Client: Which surface of the target does this minibinder cover?

Consultant: It covers a group of strands and their adjoining loops on the ATP-dependent DNA helicase RecG from Actinomycetota. All structures and outcomes here come from computation, not experiment.

Client: The target sequence is: MTATDAVTTRKAWTPIGQVKTRAVETTGGRISYIEVSPHDAPARLTMRVVDPSGAIDCIFLGRRLIAGLEPGATVGVEGRVAPGDDVQVMFNPRYELRLA

The starting binder is: LKAYEFNGHFIIEDGDEQVILEIIKDGKPYLYIITPNGRIREDEKYFERLSPEVKEVLKEYLEKNGLKYLLEQ

Co-folded model of the target and the binder:
């Protein structure tokens, strides 16, 4: 948990550094960057979500644009955590933007 | 139909069907189907319902990599 209830919306997030592979986790943080696949590759949007404990890459297959997902935004995500080449990943997470 | 490797995974996409083979050097590979809304489907019946083309691509990849046993679980 990176923030107190007084500062954030109430959904509890597992710290990114504590999520477990091959488990469904609810986590979140700030979007550090967005990477979109080139037009000649399969459509894919990757957002890196960070908190003080680590980073996770959230990958949306078949999409290149999702409204509101931009660097600096705070997002909660839920999905199956999988290992990745750099950091853990989550394919097609359910997400919720936080406007605070 | 698109089939490719990305970030340690082999991915097959055909319309709304997305199949992911998790390729992990330090552990056992793991095979699952994911929907665009993120639901995970691992039961044998879901793999049997995949389109013939997707099944053929998946089987070919698994055979080439010695992983055909994943379909027998």
């Amino acid at each position: 948990m990176t923030a107190t209830d007084a500062v954030t919306t109430r959904k509890a997030w597992t710290p990114i550094g504590q999520v477990k592979t091959r488990a469904v986790e609810t986590t979140g943080g700030r979007i550090s960057y967005i990477e979109v696949s080139p037009h000649d590759a399969p459509a894919r949007l990757t957002m890196r979500v960070v908190d003080p404990s680590g980073a996770i890459d959230c990958i949306f297959l078949g999409r290149r644009l999702i409204a509101g997902l931009e660097p600096g935004a705070t997002v909660g995500v839920e999905g199956r955590v999988a290992p990745g080449d750099d950091v853990q990943v989550m394919f097609n997470p359910r997400y919720e933007l936080r406007l605070a | 139909l698109k089939a490719y490797e990305f970030n340690g995974h082999f991915i097959i996409e055909d319309g709304d069907e997305q199949v992911i083979l998790e390729i992990i050097k330090d552990g056992k590979p793991y095979l699952y189907i994911i929907t665009p809304n993120g639901r995970i489907r691992e039961d044998e019946k879901y793999f049997e319902r995949l389109s013939p083309e997707v099944k053929e691509v998946l089987k070919e990849y698994l055979e080439k990599n010695g992983l055909k046993y994943l379909l027998e679980q």

The first trial is H9F, in binder strand 2, where histidine rests against target F91. Is the predicted effect on affinity positive, negative, or null?

Consultant: Negative. Phenylalanine reaches target A82, V89 and F91, but the binder loses hydrogen bonds to target D85 and a salt bridge to target R80. The larger ring may displace its neighbors.

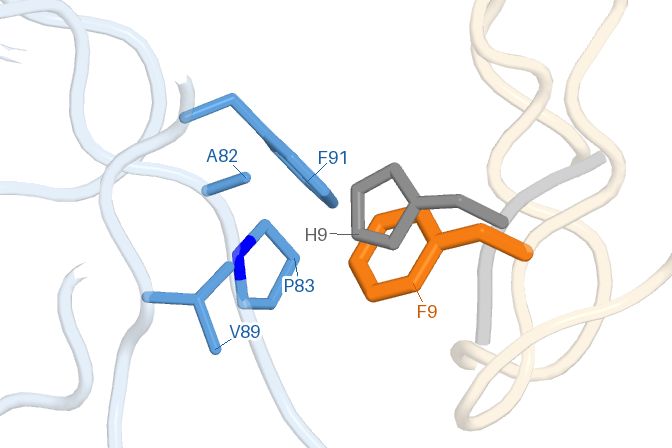
H9F beside target A82, P83, V89 and F91, with the old side chain gray, the new orange and the target blue. Each close-up shows one of several predicted models, with close polar atoms joined by dashes; the text counts only contacts that most of the models share.

Client: H9L+E22D also changes strand 3, where E22 pairs with target R22 and R80 and touches P83. Is modelled binding better or worse?

Consultant: Far worse, with no reliable placement of the binder. Aspartate may be too short for those arginines, though either swap could be responsible.

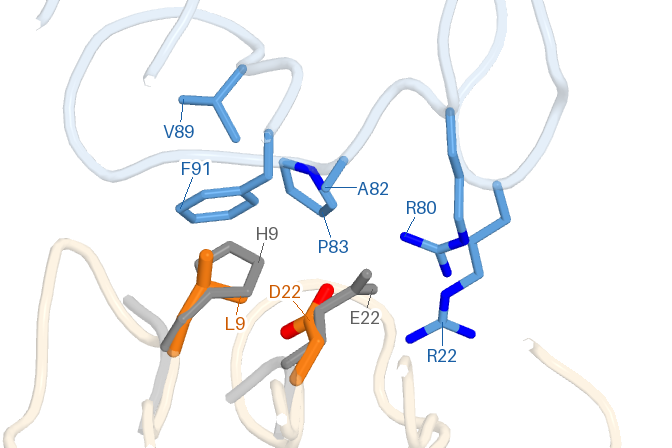
H9L+E22D overlaid on the earlier pose, near target R22, R80 and F91.

Client: In I11V+E13Y+I24V+Y32R, the old I11 touches target L61 and F91, E13 grazes the surface, I24 meets target P83, and Y32 meets target R80. Is this predicted to bind more strongly?

Consultant: No, far more weakly, and no convincing complex emerges. Arginine beside target R80 could cause repulsion, but that swap isn't isolated.

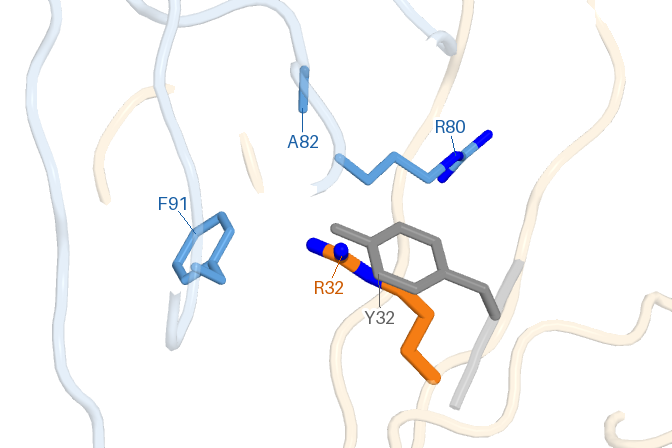
Y32R near target R80, A82 and F91.

Client: I34V trims a strand 4 residue lying against target F91. Is that a predicted improvement or regression?

Consultant: Neither; it performs on par and isn't kept. Valine leans on target N92 instead, so a smaller branched hydrophobe seems adequate.

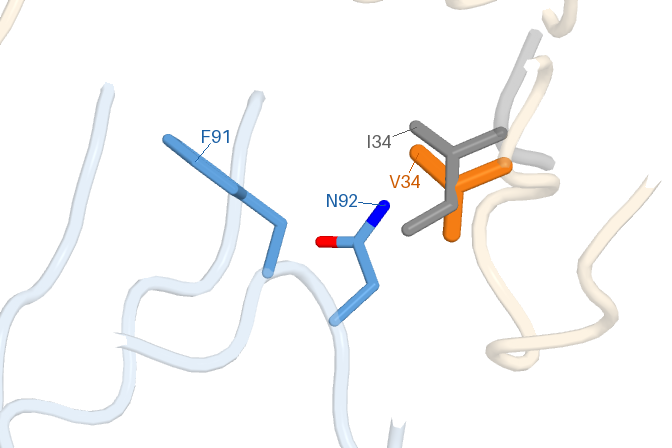
I34V near target F91 and N92.

Client: K2R+Y4F+F6L+I40S alters strand 1, where K2 and Y4 touch target P42 and F6 touches target R44 and I59, plus strand 5's contact with target R80. What is the computed effect?

Consultant: Negative. The strand 1 replacements keep their partners, while serine hardly reaches target R80. Reduced packing may matter, but the swaps can't be separated.

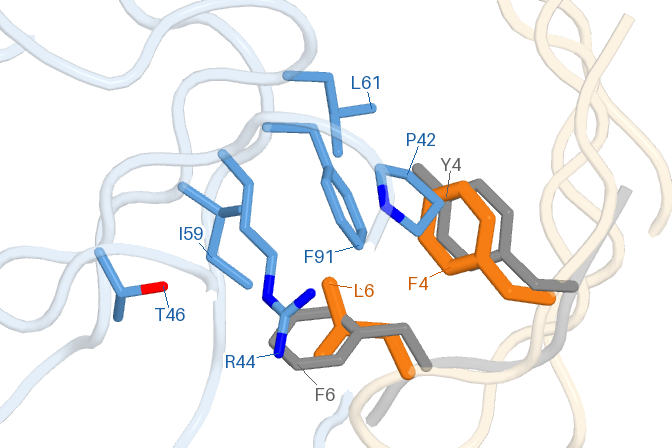
Y4F+F6L near target P42, R44 and I59.

Client: F6K+N7G+H9Y+Q18R changes F6 and H9 again, along with loop residue N7, hydrogen-bonded to target D85, and strand 3's Q18, bonded to target L61 and N92. Is binding expected to be better or worse?

Consultant: Far worse, with no trustworthy pose to inspect. Lysine near target R44 and a bulkier ring at position 9 are both plausible causes.

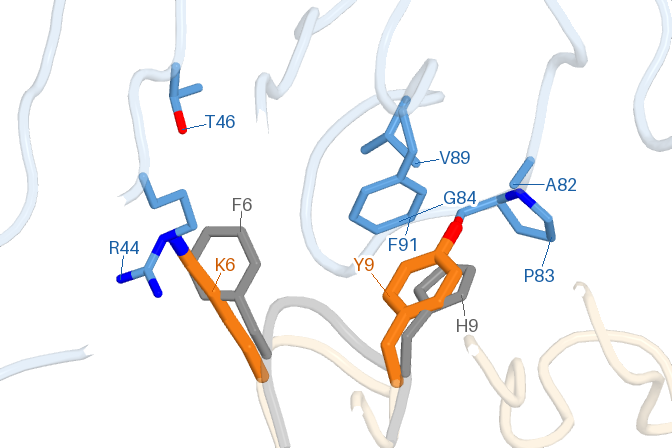
F6K+H9Y overlaid on the earlier pose, near target R44, T46, V89 and F91.

Client: K2I replaces the lysine against target P42. Is it a stronger binder in the model?

Consultant: No, it binds about as well, so the starting design stays. Isoleucine still touches target P42, suggesting that this contact needs no charge.

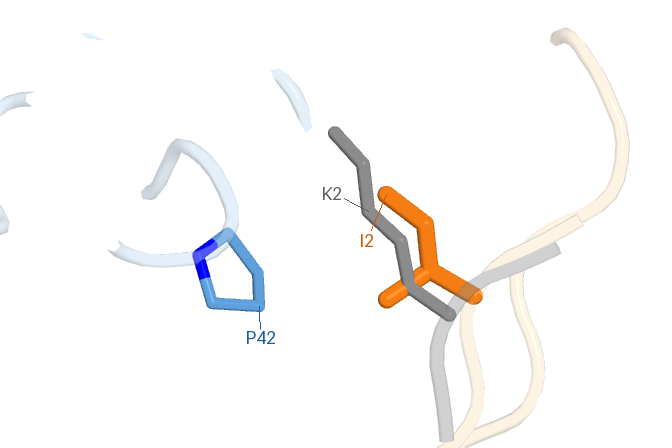
K2I beside target P42.

Client: F6Y+E13P+Y32R+N37L changes the rings against target R44, I59 and R80, plus E13 and loop residue N37, which only brush the target. Is it a predicted improvement or regression?

Consultant: A large regression, without a dependable pose. Proline may disrupt strand 2, and Y32R again brings like charges together, but neither is tested alone.

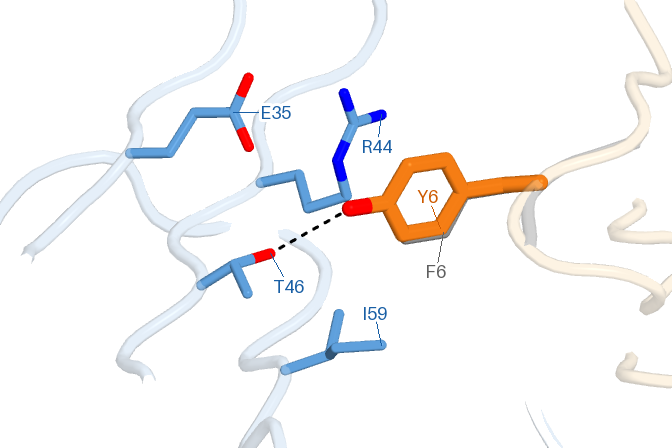
F6Y near target E35, R44, T46 and I59.

Client: What about F6Y alone, where phenylalanine lies against target R44 and I59? Is the predicted effect positive, negative, or null?

Consultant: Positive, making this the best design so far. Tyrosine keeps both contacts and hydrogen-bonds to target T46. Its hydroxyl probably suits the polar rim of this patch.

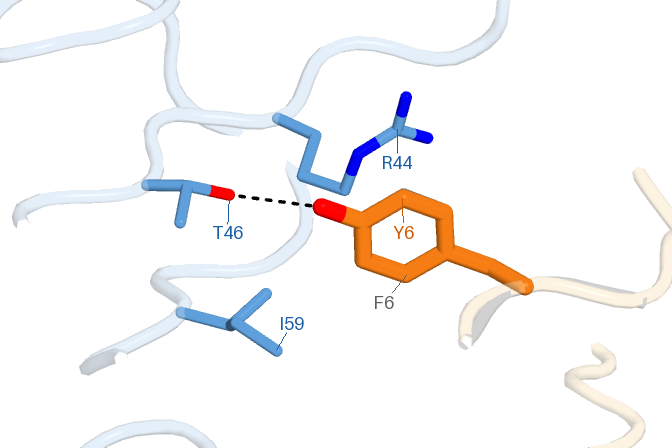
F6Y beside target R44, T46 and I59.

Client: On that background comes Y30K+G38Y. Strand 4's Y30 lies against target R22 and R80, and strand 5's G38 skims target N92. Tell me whether modelled binding is better or worse.

Consultant: Worse. The new tyrosine meets target N92, but lysine retains only target R22, and binder T35 loses its backbone bond to target N92. A positive charge may sit poorly among arginines, though either swap could contribute.

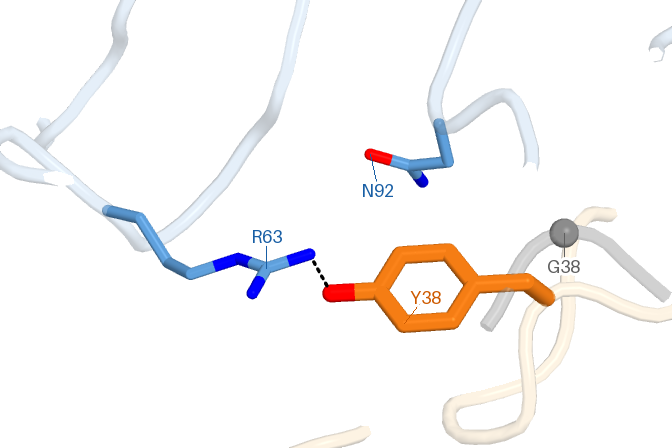
G38Y near target R63 and N92.

Client: P36K replaces a loop proline that grazes target R63 and N92. Is it predicted to bind more strongly?

Consultant: No, more weakly. Lysine makes only glancing contacts, and binder I34 loses its packing against target N92. The contacts offer no clear explanation.

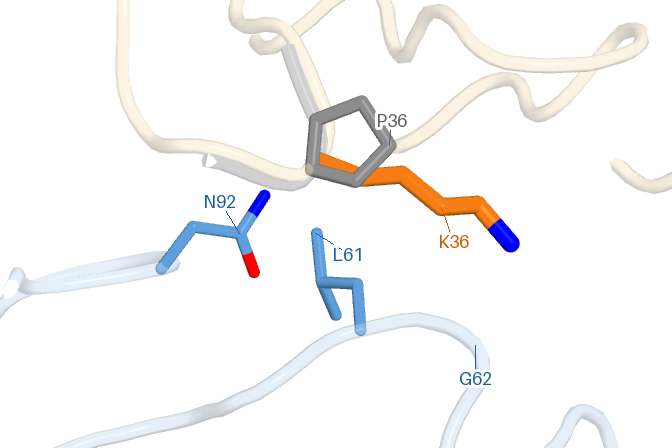
P36K near target L61, G62 and N92.

Client: Q18A+I24H replaces the glutamine bonded to target L61 and N92 and the loop isoleucine against target P83. Is it a computed improvement or regression?

Consultant: An improvement, and both swaps are carried forward. Alanine scarcely reaches target L61, while histidine keeps the contact with target P83. The glutamine's hydrogen bonds appear dispensable, but the source of the gain is unclear.

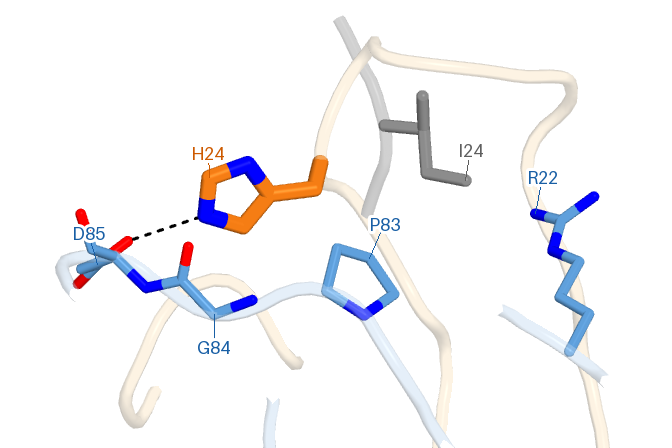
I24H near target R22, P83, G84 and D85.

Client: E22M+Y30V replaces the glutamate now salt-bridged to target R22 and the ring against target R22 and R80. What is the expected effect on affinity?

Consultant: Strongly negative. Methionine finds no lasting contact, valine touches only target R22, and binder H24 leaves target P83. Losing both charge pairing and aromatic packing probably undermines this patch.

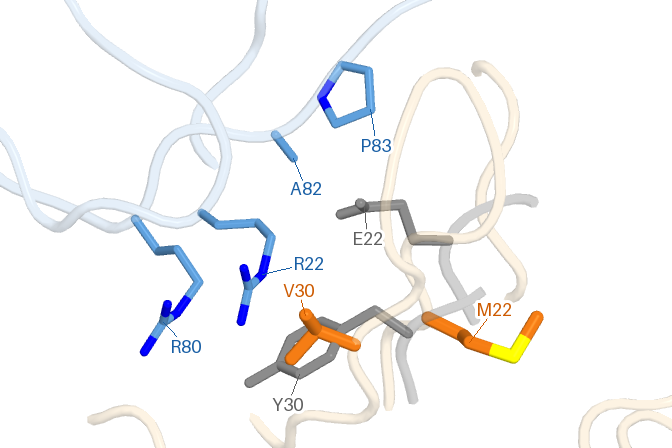
E22M+Y30V near target R22, R80, A82 and P83.

Client: R39E reverses a strand 5 charge that has no stable target contact. Is predicted binding better or worse than the best design so far?

Consultant: Worse. Glutamate only brushes target R94, while binder Y6 and T35 lose hydrogen bonds to target T46 and N92. Other contacts form, so the cause is uncertain.

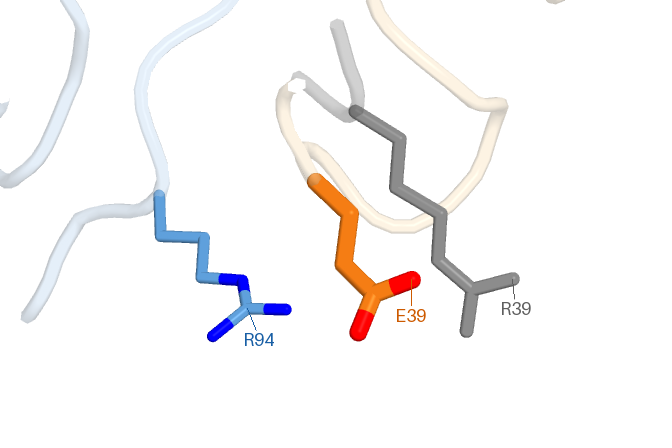
R39E near target R94.

Client: I20Y+H24V changes strand 3's contact with target F91 and the loop's contact with target P83. Does the model make it a stronger binder?

Consultant: No, a far weaker one. Tyrosine touches target L61 and F91, while valine loses target P83. Crowding at the center, a looser loop, or both could explain it.

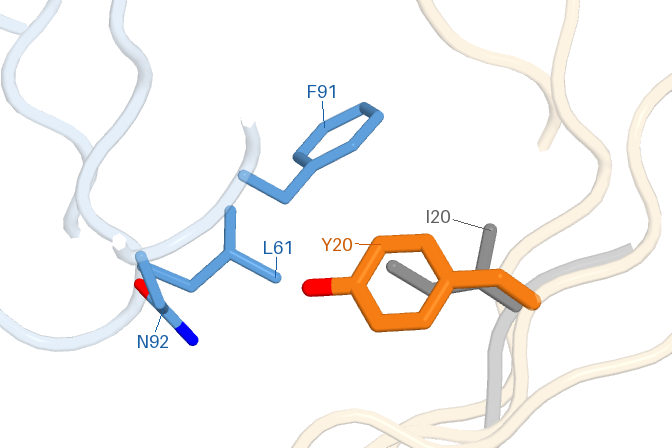
I20Y near target L61, F91 and N92.

Client: I34H replaces the isoleucine now against target F91 and N92. Is it a predicted improvement or regression?

Consultant: A large regression, although histidine touches target F91 and hydrogen-bonds to its backbone. Since valine is tolerated, this position probably prefers a compact hydrophobe to a polar ring.

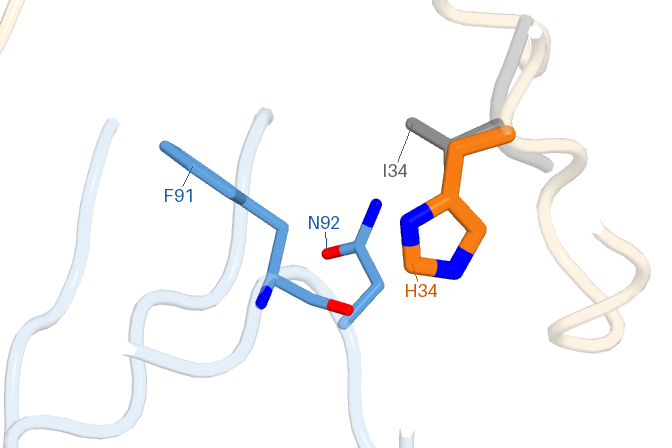
I34H beside target F91 and N92.

Client: In K28E+I34V+P36K+R39E, loop residue K28 bonds through its backbone to target R22, I34 touches target F91 and N92, P36 grazes target N92, and R39 has no steady partner. Is the computed effect positive, negative, or null?

Consultant: Positive, and all are kept. E28 retains the backbone bond, V34 touches target N92, and E39 skims target R94. K36 now rests against target R63 and bonds to it through its own backbone. Binder Y6 switches its hydrogen bond from target T46 to R44.

The added glutamates may suit this arginine-rich surface. Still, P36K and R39E each fare worse alone, I34V is neutral, and K28E is never isolated, so the benefit seems to depend on context.

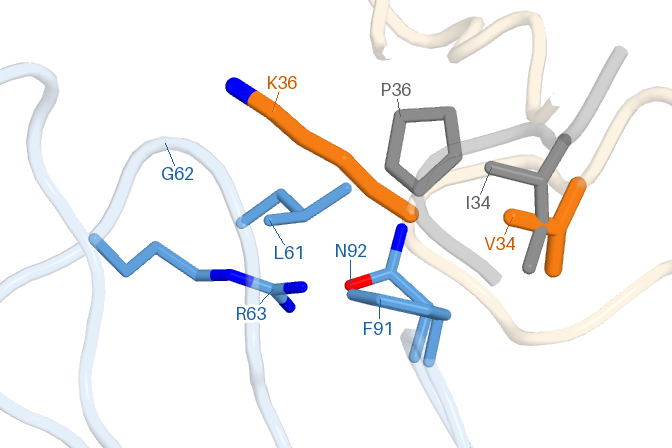
I34V+P36K near target R63, F91 and N92.

Client: Which design is best overall?

Consultant: The one carrying F6Y+Q18A+I24H+K28E+I34V+P36K+R39E. It has a confidently modelled interface and is predicted to bind far better than the start.

Its sequence is: LKAYEYNGHFIIEDGDEAVILEIHKDGEPYLYIVTKNGEIREDEKYFERLSPEVKEVLKEYLEKNGLKYLLEQ

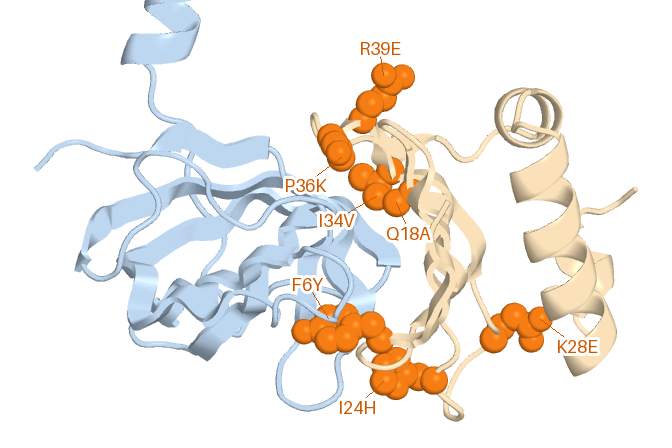
The final complex, with the target pale blue, the binder pale orange and side chains changed from the start as orange spheres.

Client: So what does this target want from a binder?

Consultant: The predictions favor a compact hydrophobic center, with binder I11 and I20 against target F91, H9 alongside, and valine or isoleucine at 34. Around target R22 and R80, they favor glutamate at 22 for charge pairing, with Y30, Y32 and I40 supplying packing, though that evidence comes from combined swaps. Tyrosine at 6 is the only gain traced to a single swap, offering a ring for target R44 and I59 and a hydroxyl for hydrogen bonding. At the edges, binder H24 covers target P83, and the backbone at 28, 35 and 36 bonds to target R22, N92 and R63, respectively.

They argue against a larger ring at 9 and histidine at 34, and more tentatively against bulk at 20 or positive charges at 30 and 32. An extra contact isn't enough to raise predicted affinity, since the side chain also has to suit the space and charge around it.